The target is a bacterial phosphohydrolase.

Target sequence: MTTQRFESALAYAHQVHQGQTRKGTGIPYIAHILGVAAIAMEYGADEDEAIGALLHDAAEDGGGEARLAEIRARFGDAVGDIVLGCSDSLVEDPEDKLPWRERKENYLAHVESATPSVCLVSAADKLHNVRAITRDLREHGDAVWERFQGRRDGTLWYYEAVAHALVRRYWSPLTRDLQREVDELLVLAES

Starting nanobody, numbered sequentially along its chain: QLQLVESGGGLVQPGGSLRLSCEASGSTSGIYFMAWYRQAPGKQRELVAWIFDDGKADYADSVKGRFTISRDNAKNTVYLQMNSLRPEDTAIYYCAARPLESSPPSNHWGKGTPVTVSS

Modelled complex:
Amino acid sequence: MTTQRFESALAYAHQVHQGQTRKGTGIPYIAHILGVAAIAMEYGADEDEAIGALLHDAAEDGGGEARLAEIRARFGDAVGDIVLGCSDSLVEDPEDKLPWRERKENYLAHVESATPSVCLVSAADKLHNVRAITRDLREHGDAVWERFQGRRDGTLWYYEAVAHALVRRYWSPLTRDLQREVDELLVLAES
Amino acid sequence: QLQLVESGGGLVQPGGSLRLSCEASGSTSGIYFMAWYRQAPGKQRELVAWIFDDGKADYADSVKGRFTISRDNAKNTVYLQMNSLRPEDTAIYYCAARPLESSPPSNHWGKGTPVTVSS
Repeated sequence: MTTQRFESALAYAHQVHQGQTRKGTGIPYIAHILGVAAIAMEYGADEDEAIGALLHDAAEDGGGEARLAEIRARFGDAVGDIVLGCSDSLVEDPEDKLPWRERKENYLAHVESATPSVCLVSAADKLHNVRAITRDLREHGDAVWERFQGRRDGTLWYYEAVAHALVRRYWSPLTRDLQREVDELLVLAES
Repeated sequence: QLQLVESGGGLVQPGGSLRLSCEASGSTSGIYFMAWYRQAPGKQRELVAWIFDDGKADYADSVKGRFTISRDNAKNTVYLQMNSLRPEDTAIYYCAARPLESSPPSNHWGKGTPVTVSS
């Protein structure tokens, strides 16, 4: 239950996301996965939480419930619970997903009962995304919003709402840093 | 409309103290978030401290241990106690409030109160 287990999770994450890029870019998706795991570990993630960070999008982005079952079989139920808790949809067919806003509202309601590990990994994920959005907004202006289903107003709503929910649920250095960086994004976007 | 009025800024020597106040008036129900920002000449506006309606608060690293934010919900007022002031704290300090019904979420801003820390 050591560094070899983490290596296996990293290889698995790379395979699941192979060929995937970040929406609207050419950036390999593994860059997001590594960034989220790095943030989680910097804020004190244990091995299960670090593996959960590597795999947090694996079920949502590819295979749904069947992928989650494979994650549990390979890495244990603690990791599987983290991955489940970080997912807003596990349907395999994108046409069967709830509307974007409804999925986000359901996830926000879920945060009210989330475990500390889910809050840590979810906050690391949101922090990595907020930093990328802030950088792109500074470099390219409002064109950044074209990449998001929520556009400007929906995206700002979601990141403020989830940061607020996470920091109230799990008062930690990570969720406080997330709240601060979301607040800075809101100020930057006002112009 | 929600209005925010800051007071308490001024000129102070290094090592000194100031207490800023910001009173909200008008449509004050549902303010879950109040904050102090500051903007020095030639710099971007930065978050200094924030406080939720339940009293939970946090601070920028540059001011931790020197500044304290508090709020009096009965008076719709947020305070910033600034101790051990340094020349780099010189800025215009802005009060911000975020009511629940904003969509997209946006801050309401005061006009700012200048703080100068110099000999």

All structures and binding changes described here were computed, and none was measured in the lab.

## Trial 1

Together, the binder mutations F33M, F52L, D53G and S106I were predicted to impair binding severely, so the starting design remained the baseline. F33 had rested against target D183, F52 against target H164, V167, R168 and Q179, and D53 had formed a salt bridge with R168. S106 only grazed target E190. The variant could not be placed reliably, but losing two aromatic rings and a charge pair is a plausible cause.

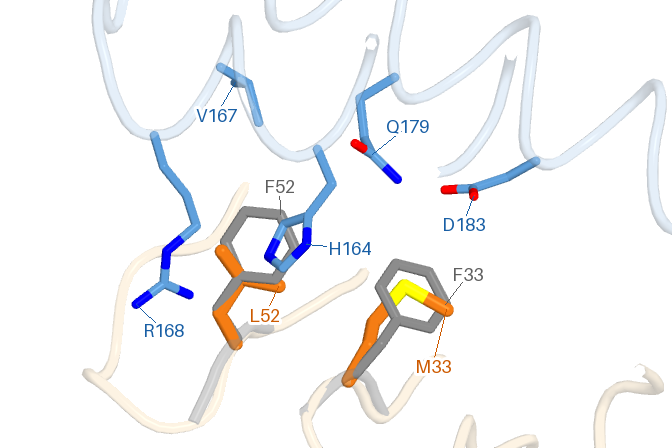
F52L and F33M overlaid on the baseline pose near target H164, V167, R168 and D183, with old side chains gray, new ones orange and target residues blue. Each close-up shows one of several predicted models, with close polar atoms joined by dashes; the text goes by what most predictions agree on, which may be fewer bonds.

## Trial 2

With R98Q alone, predicted affinity fell sharply. The CDR3 arginine had formed salt bridges with target E160 and D183. The variant had no dependable pose, but glutamine is shorter and neutral, which suggests that this acidic patch needs a long, positively charged partner.

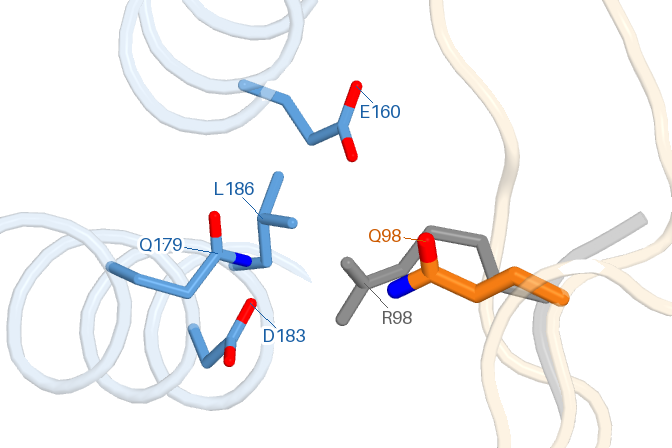
R98Q overlaid on the baseline pose, with target E160, Q179, D183 and L186.

## Trial 3

The variant with A57F, D58M and P104T was expected to be a much weaker binder. D58 had formed a salt bridge with target R176, P104 had leaned on target D153, and A57 had just reached target W171. Methionine cannot keep the charge pair, though with the new contacts uncertain, no single mutation could be blamed.

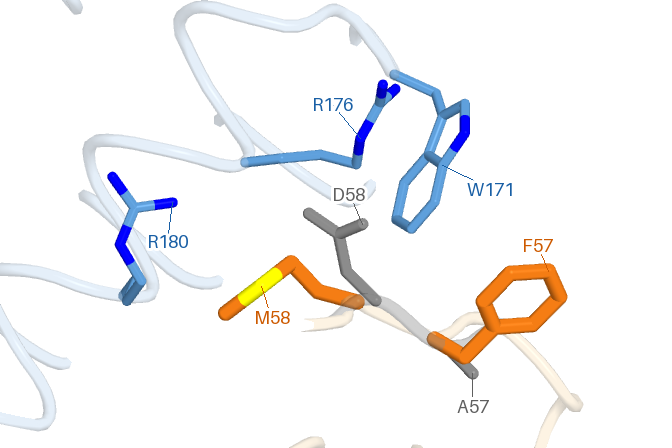
D58M and A57F overlaid on the baseline pose, with target W171, R176 and R180.

## Trial 4

Predicted binding was greatly reduced by F52S, D53R and P105H. Serine removed the ring lying against target H164 and V167, and arginine put a like charge where D53 had paired with target R168. Histidine replaced a compact proline beside target L156, W157 and E160. Any of these could have contributed, and no clear pose emerged.

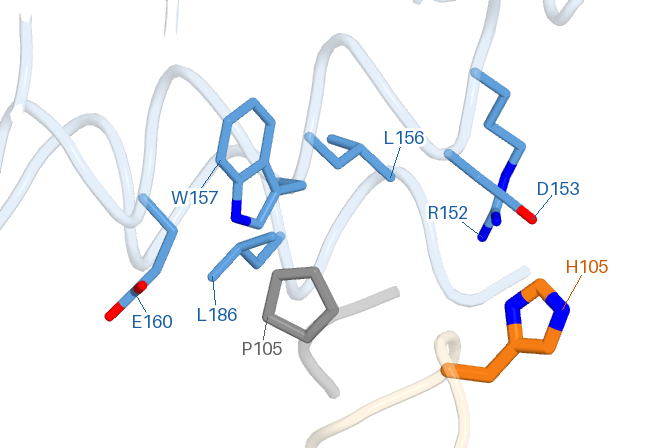
P105H overlaid on the baseline pose, near target L156, W157 and E160.

## Trial 5

F33Y, in CDR1, was predicted to improve binding and entered the baseline. Tyrosine kept the ring's contact with target D183 and added a hydrogen bond to it. The gain probably came from giving that carboxylate a hydroxyl partner without sacrificing packing.

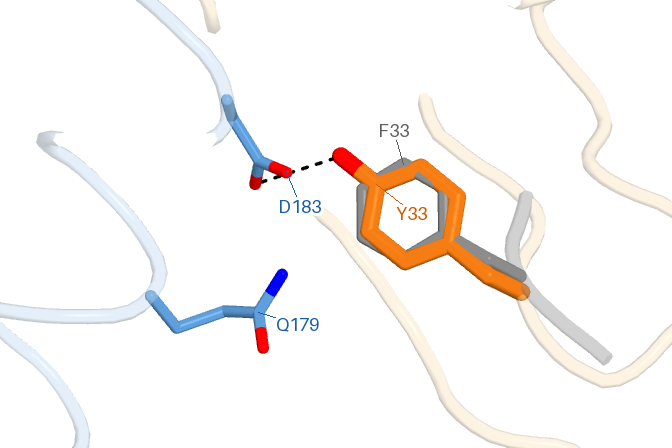
F33Y beside target Q179 and D183.

## Trial 6

Predicted affinity rose with F52W, A57I and Y59F, and all three CDR2 mutations were carried forward. The larger W52 kept contact with target H164, V167 and R168 and also reached Q179. I57 still only brushed target W171, while F59 gained a backbone hydrogen bond to target R180.

Elsewhere, binder K56, L100 and P105 gained contacts with target V167, H164 and L186, respectively, and binder R98 lost its salt bridge to target E160. The benefit could not be assigned to one mutation from this trial.

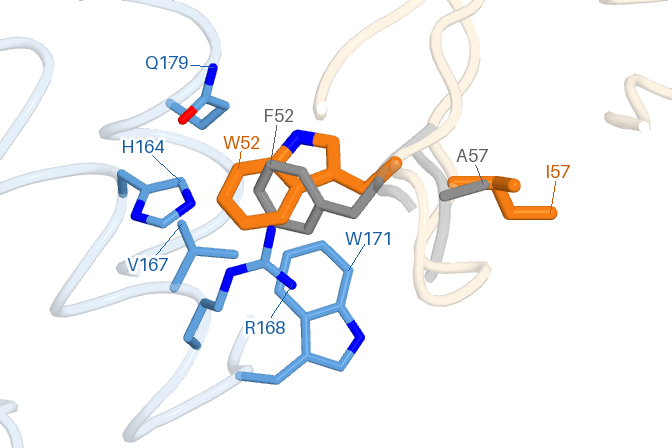
F52W and A57I with target H164, V167, R168, W171 and Q179.

## Trial 7

Y32H, D53E, E101R and P105N brought a steep fall in predicted affinity. Y32 had hydrogen-bonded to target E160, D53 had paired with target R168, and P105 had nestled among target L156, W157, E160 and L186. E101 had no lasting contact. The new arrangement was unresolved, but a shorter reach at 32 or a polar amide at 105 may have fitted poorly.

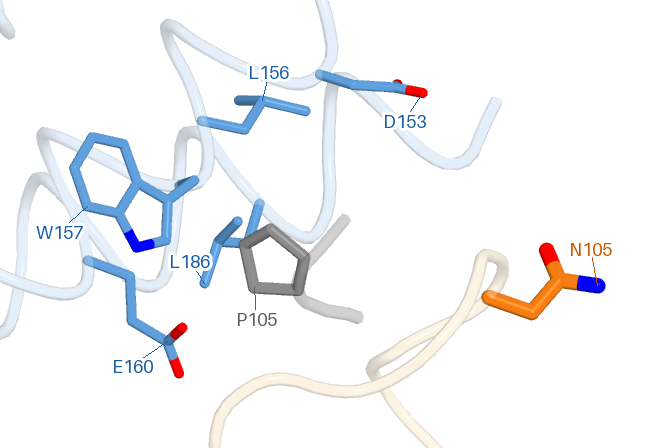
P105N overlaid on the baseline pose, near target L156, W157, E160 and L186.

## Trial 8

The single reversion I57A was predicted to impair binding heavily. Both side chains made only glancing contact with target W171, so local contacts did not explain the result. The binder shifted, however, and lost the salt bridge from D54 to target R168, the packing of K56 against target V167 and the backbone bond from F59 to target R180. Isoleucine may have supported this version of CDR2 indirectly.

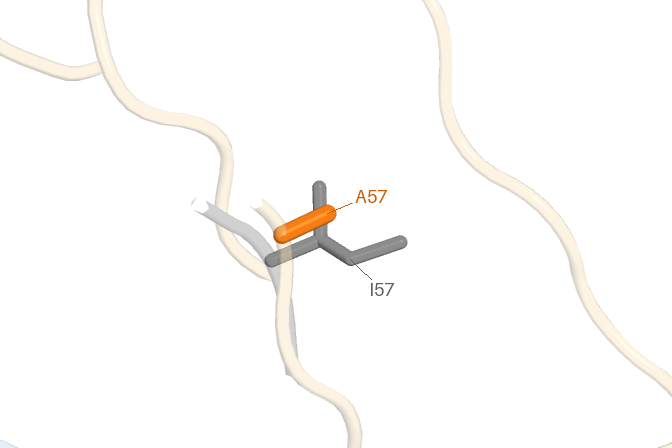
I57A, with no target residue near enough to be drawn.

## Trial 9

W52S, D58K and S103M were expected to give a far weaker binder. Serine could not cover the target surface around H164 and V167 as W52 had. Lysine reversed the charge of D58, which had lain against target R176 and paired with target R180. S103 had no stable partner. Lost packing and repulsion are likely explanations, although the variant's placement was uncertain.

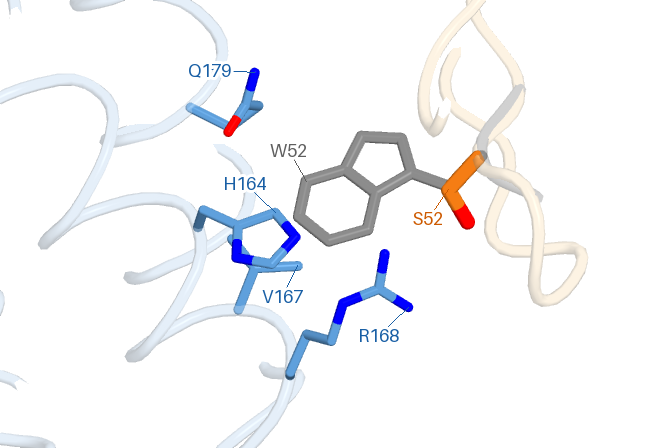
W52S overlaid on the baseline pose, with target H164, V167, R168 and Q179.

## Trial 10

After D54I, K56N and P104G, predicted binding was much reduced. D54 had formed a salt bridge with target R168, K56 had stretched along target V167 and W171, and P104 had met target D153. No reliable complex was obtained. The missing charge, shorter side chain and looser CDR3 backbone could each have mattered.

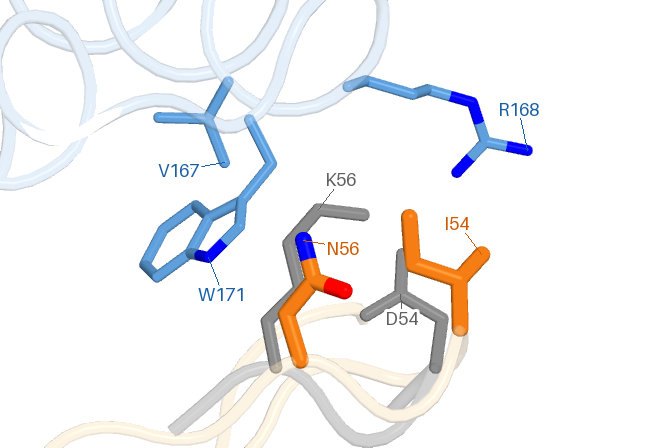
K56N and D54I with target V167, R168 and W171.

## Trial 11

S103F left predicted binding essentially unchanged and was not adopted. Where the CDR3 serine had no consistent contact, phenylalanine lay against target D153, G154 and W157. The contacts did not explain why this extra packing brought no clear benefit.

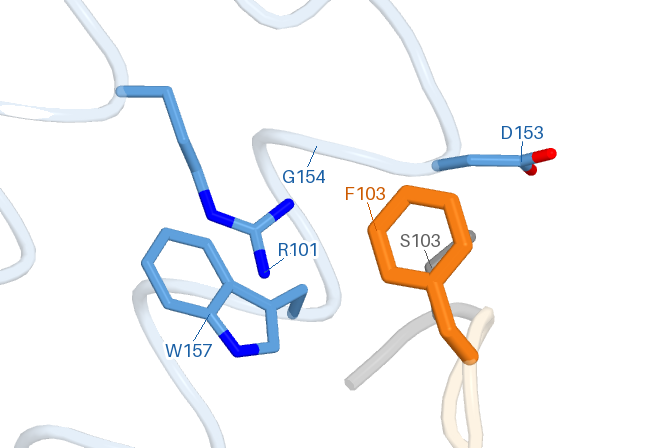
S103F with target R101, D153, G154 and W157.

## Trial 12

Predicted affinity fell far below the baseline with W52F, K56R, S102E and P105F, and the new contacts could not be established. Phenylalanine at 52 had already fitted against target H164 and V167 in earlier designs, and S102 had no regular partner. Crowding is one possible cause, since bulkier groups replaced P105 beside target L156 and W157, and K56 beside target W171.

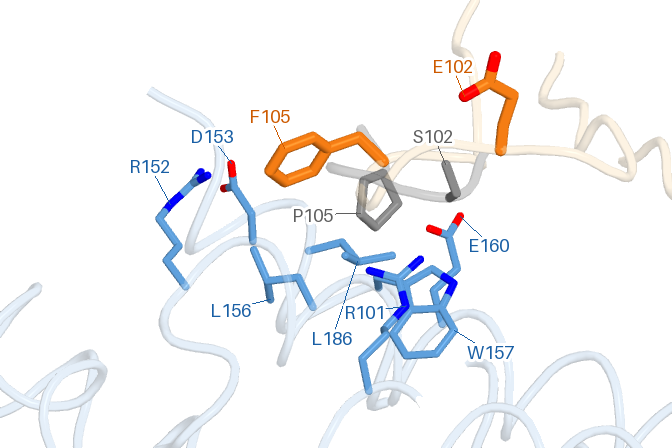
P105F and S102E near target R101, D153, L156, W157 and L186.

## Trial 13

Y33H, R98N and L100I were predicted to impair binding markedly. Y33 and R98 had both engaged target D183, by a hydrogen bond and a salt bridge respectively, while L100 had touched target H164. The variant lacked a trustworthy pose. Losing the arginine's charge would fit trial 2, although the other mutations may have contributed.

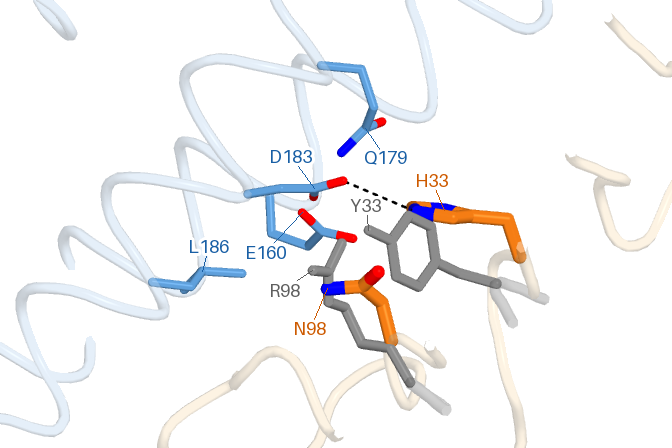
R98N and Y33H with target E160, Q179, D183 and L186.

## Trial 14

With Y33F, W52Y, D58A and L100F, the design was expected to be a much weaker binder. It gave up the hydroxyl that bonded to target D183 and the carboxylate that paired with target R180, and it reshaped two side chains touching target H164. Its position was uncertain, and only the tyrosine's advantage at 33 had been tested alone.

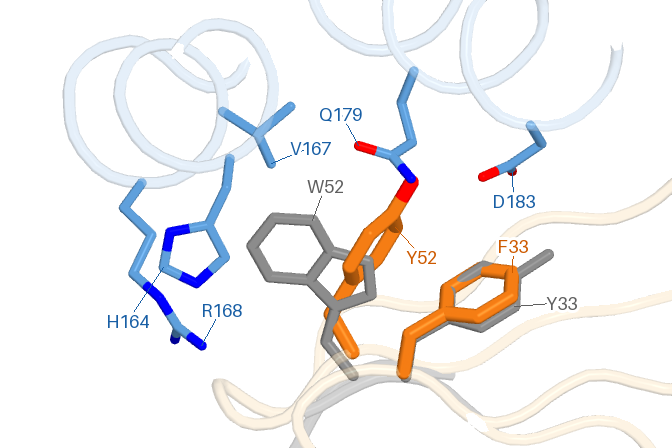
W52Y and Y33F overlaid on the baseline pose, near target H164, V167, R168 and D183.

## Trial 15

Y32V, D53N, P99G and S106A strongly reduced predicted binding. Valine lacks the ring and hydroxyl with which Y32 had engaged target H164 and E160, and asparagine lacks the charge that had paired with target R168. P99 and S106 had only skimmed target E160 and E190. This points tentatively to the first two mutations, without a firm pose to support it.

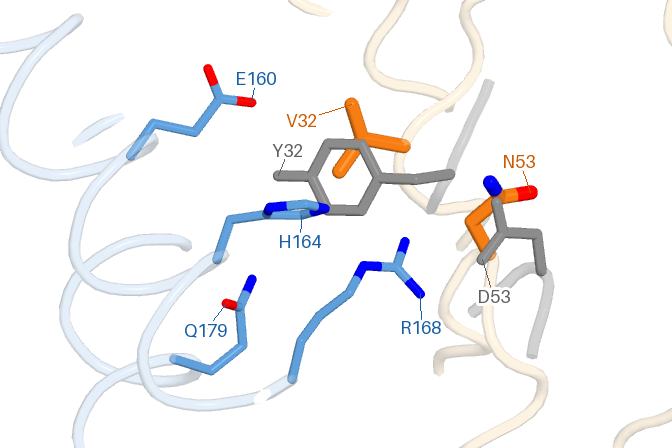
Y32V and D53N overlaid on the baseline pose, near target E160, H164 and R168.

## Trial 16

K56L, F59Y, P105F and N107Q caused a large fall in predicted affinity. K56 had lain along target V167 and W171, while F59 and N107 had made backbone hydrogen bonds to target R180 and E190. As in trial 12, phenylalanine at 105 may have been too large beside target L156 and W157, but neither trial isolated it or gave a reliable pose.

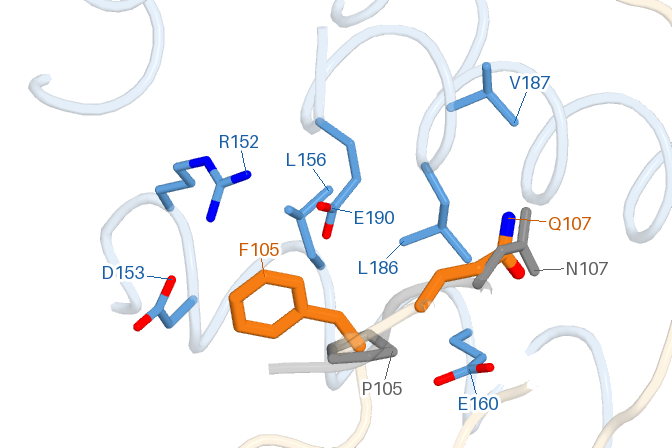
P105F and N107Q near target L156, E160, L186 and E190.

## Trial 17

W52F, I57A, P99K and S103F were together predicted to improve binding, and the variant became the baseline. F52 kept the tryptophan's target partners, and F103 settled against target D153, G154 and W157. Positions 57 and 99 still only grazed target W171 and E160. Binder R98 traded packing against target E160 for a salt bridge, and binder N107 gained a hydrogen bond to target E190, while binder D58 and F59 lost their bonds to target R180.

Alone, I57A had been very unfavorable and S103F neutral, so the effects apparently depended on context. Isoleucine at 57 might matter only alongside W52, but no variant isolated that link.

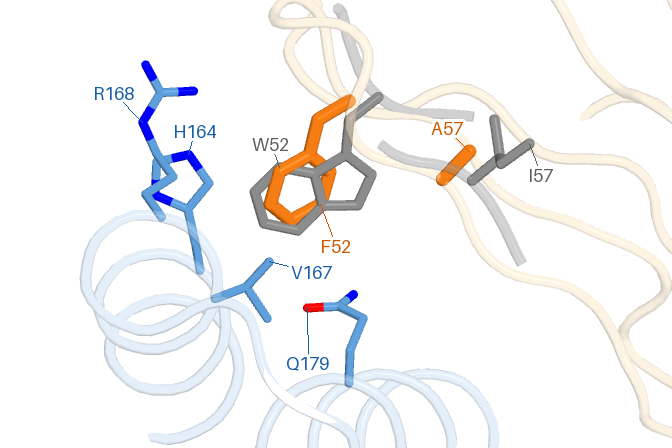
W52F and I57A with target H164, V167, R168 and Q179.

## What the predictions favor

The trial 17 design was the best overall and was expected to be a far stronger binder than the start, from which it differed by F33Y, Y59F, P99K and S103F.

Final sequence: QLQLVESGGGLVQPGGSLRLSCEASGSTSGIYYMAWYRQAPGKQRELVAWIFDDGKADFADSVKGRFTISRDNAKNTVYLQMNSLRPEDTAIYYCAARKLESFPPSNHWGKGTPVTVSS

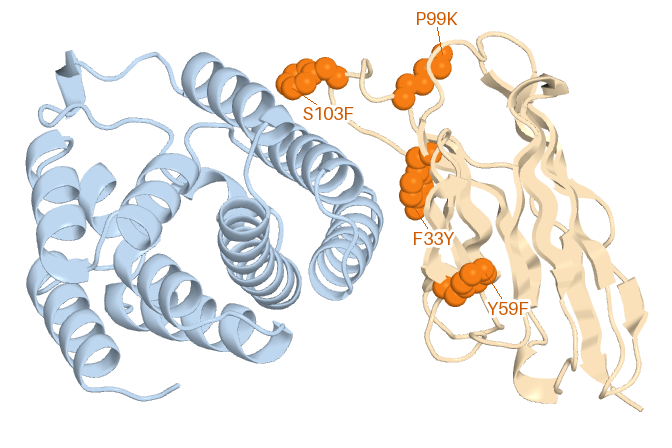
The final complex, with the target pale blue, the binder pale orange and side chains that differ from the start as orange spheres.

The predictions most directly favored tyrosine at binder position 33, donating a hydrogen bond to target D183, and arginine at 98, facing target D183 and E160. Combined mutations gave less specific support for acidic residues at 53 and 54 opposite target R168, and at 58 near target R176 and R180.

The favored packing placed binder Y32 against target E160 and H164, phenylalanine or tryptophan at 52 against target H164 and V167, K56 along target W171, and a compact P105 beside target L156 and W157. Binder Y37, W50 and W109 also lined the interface but were never varied.

The predictions argued against removing or reversing the paired charges, shrinking the aromatic residues, or putting bulky or polar side chains at 105. Position 57 is best judged together with its neighbors, since even a residue with little target contact could change predicted binding greatly.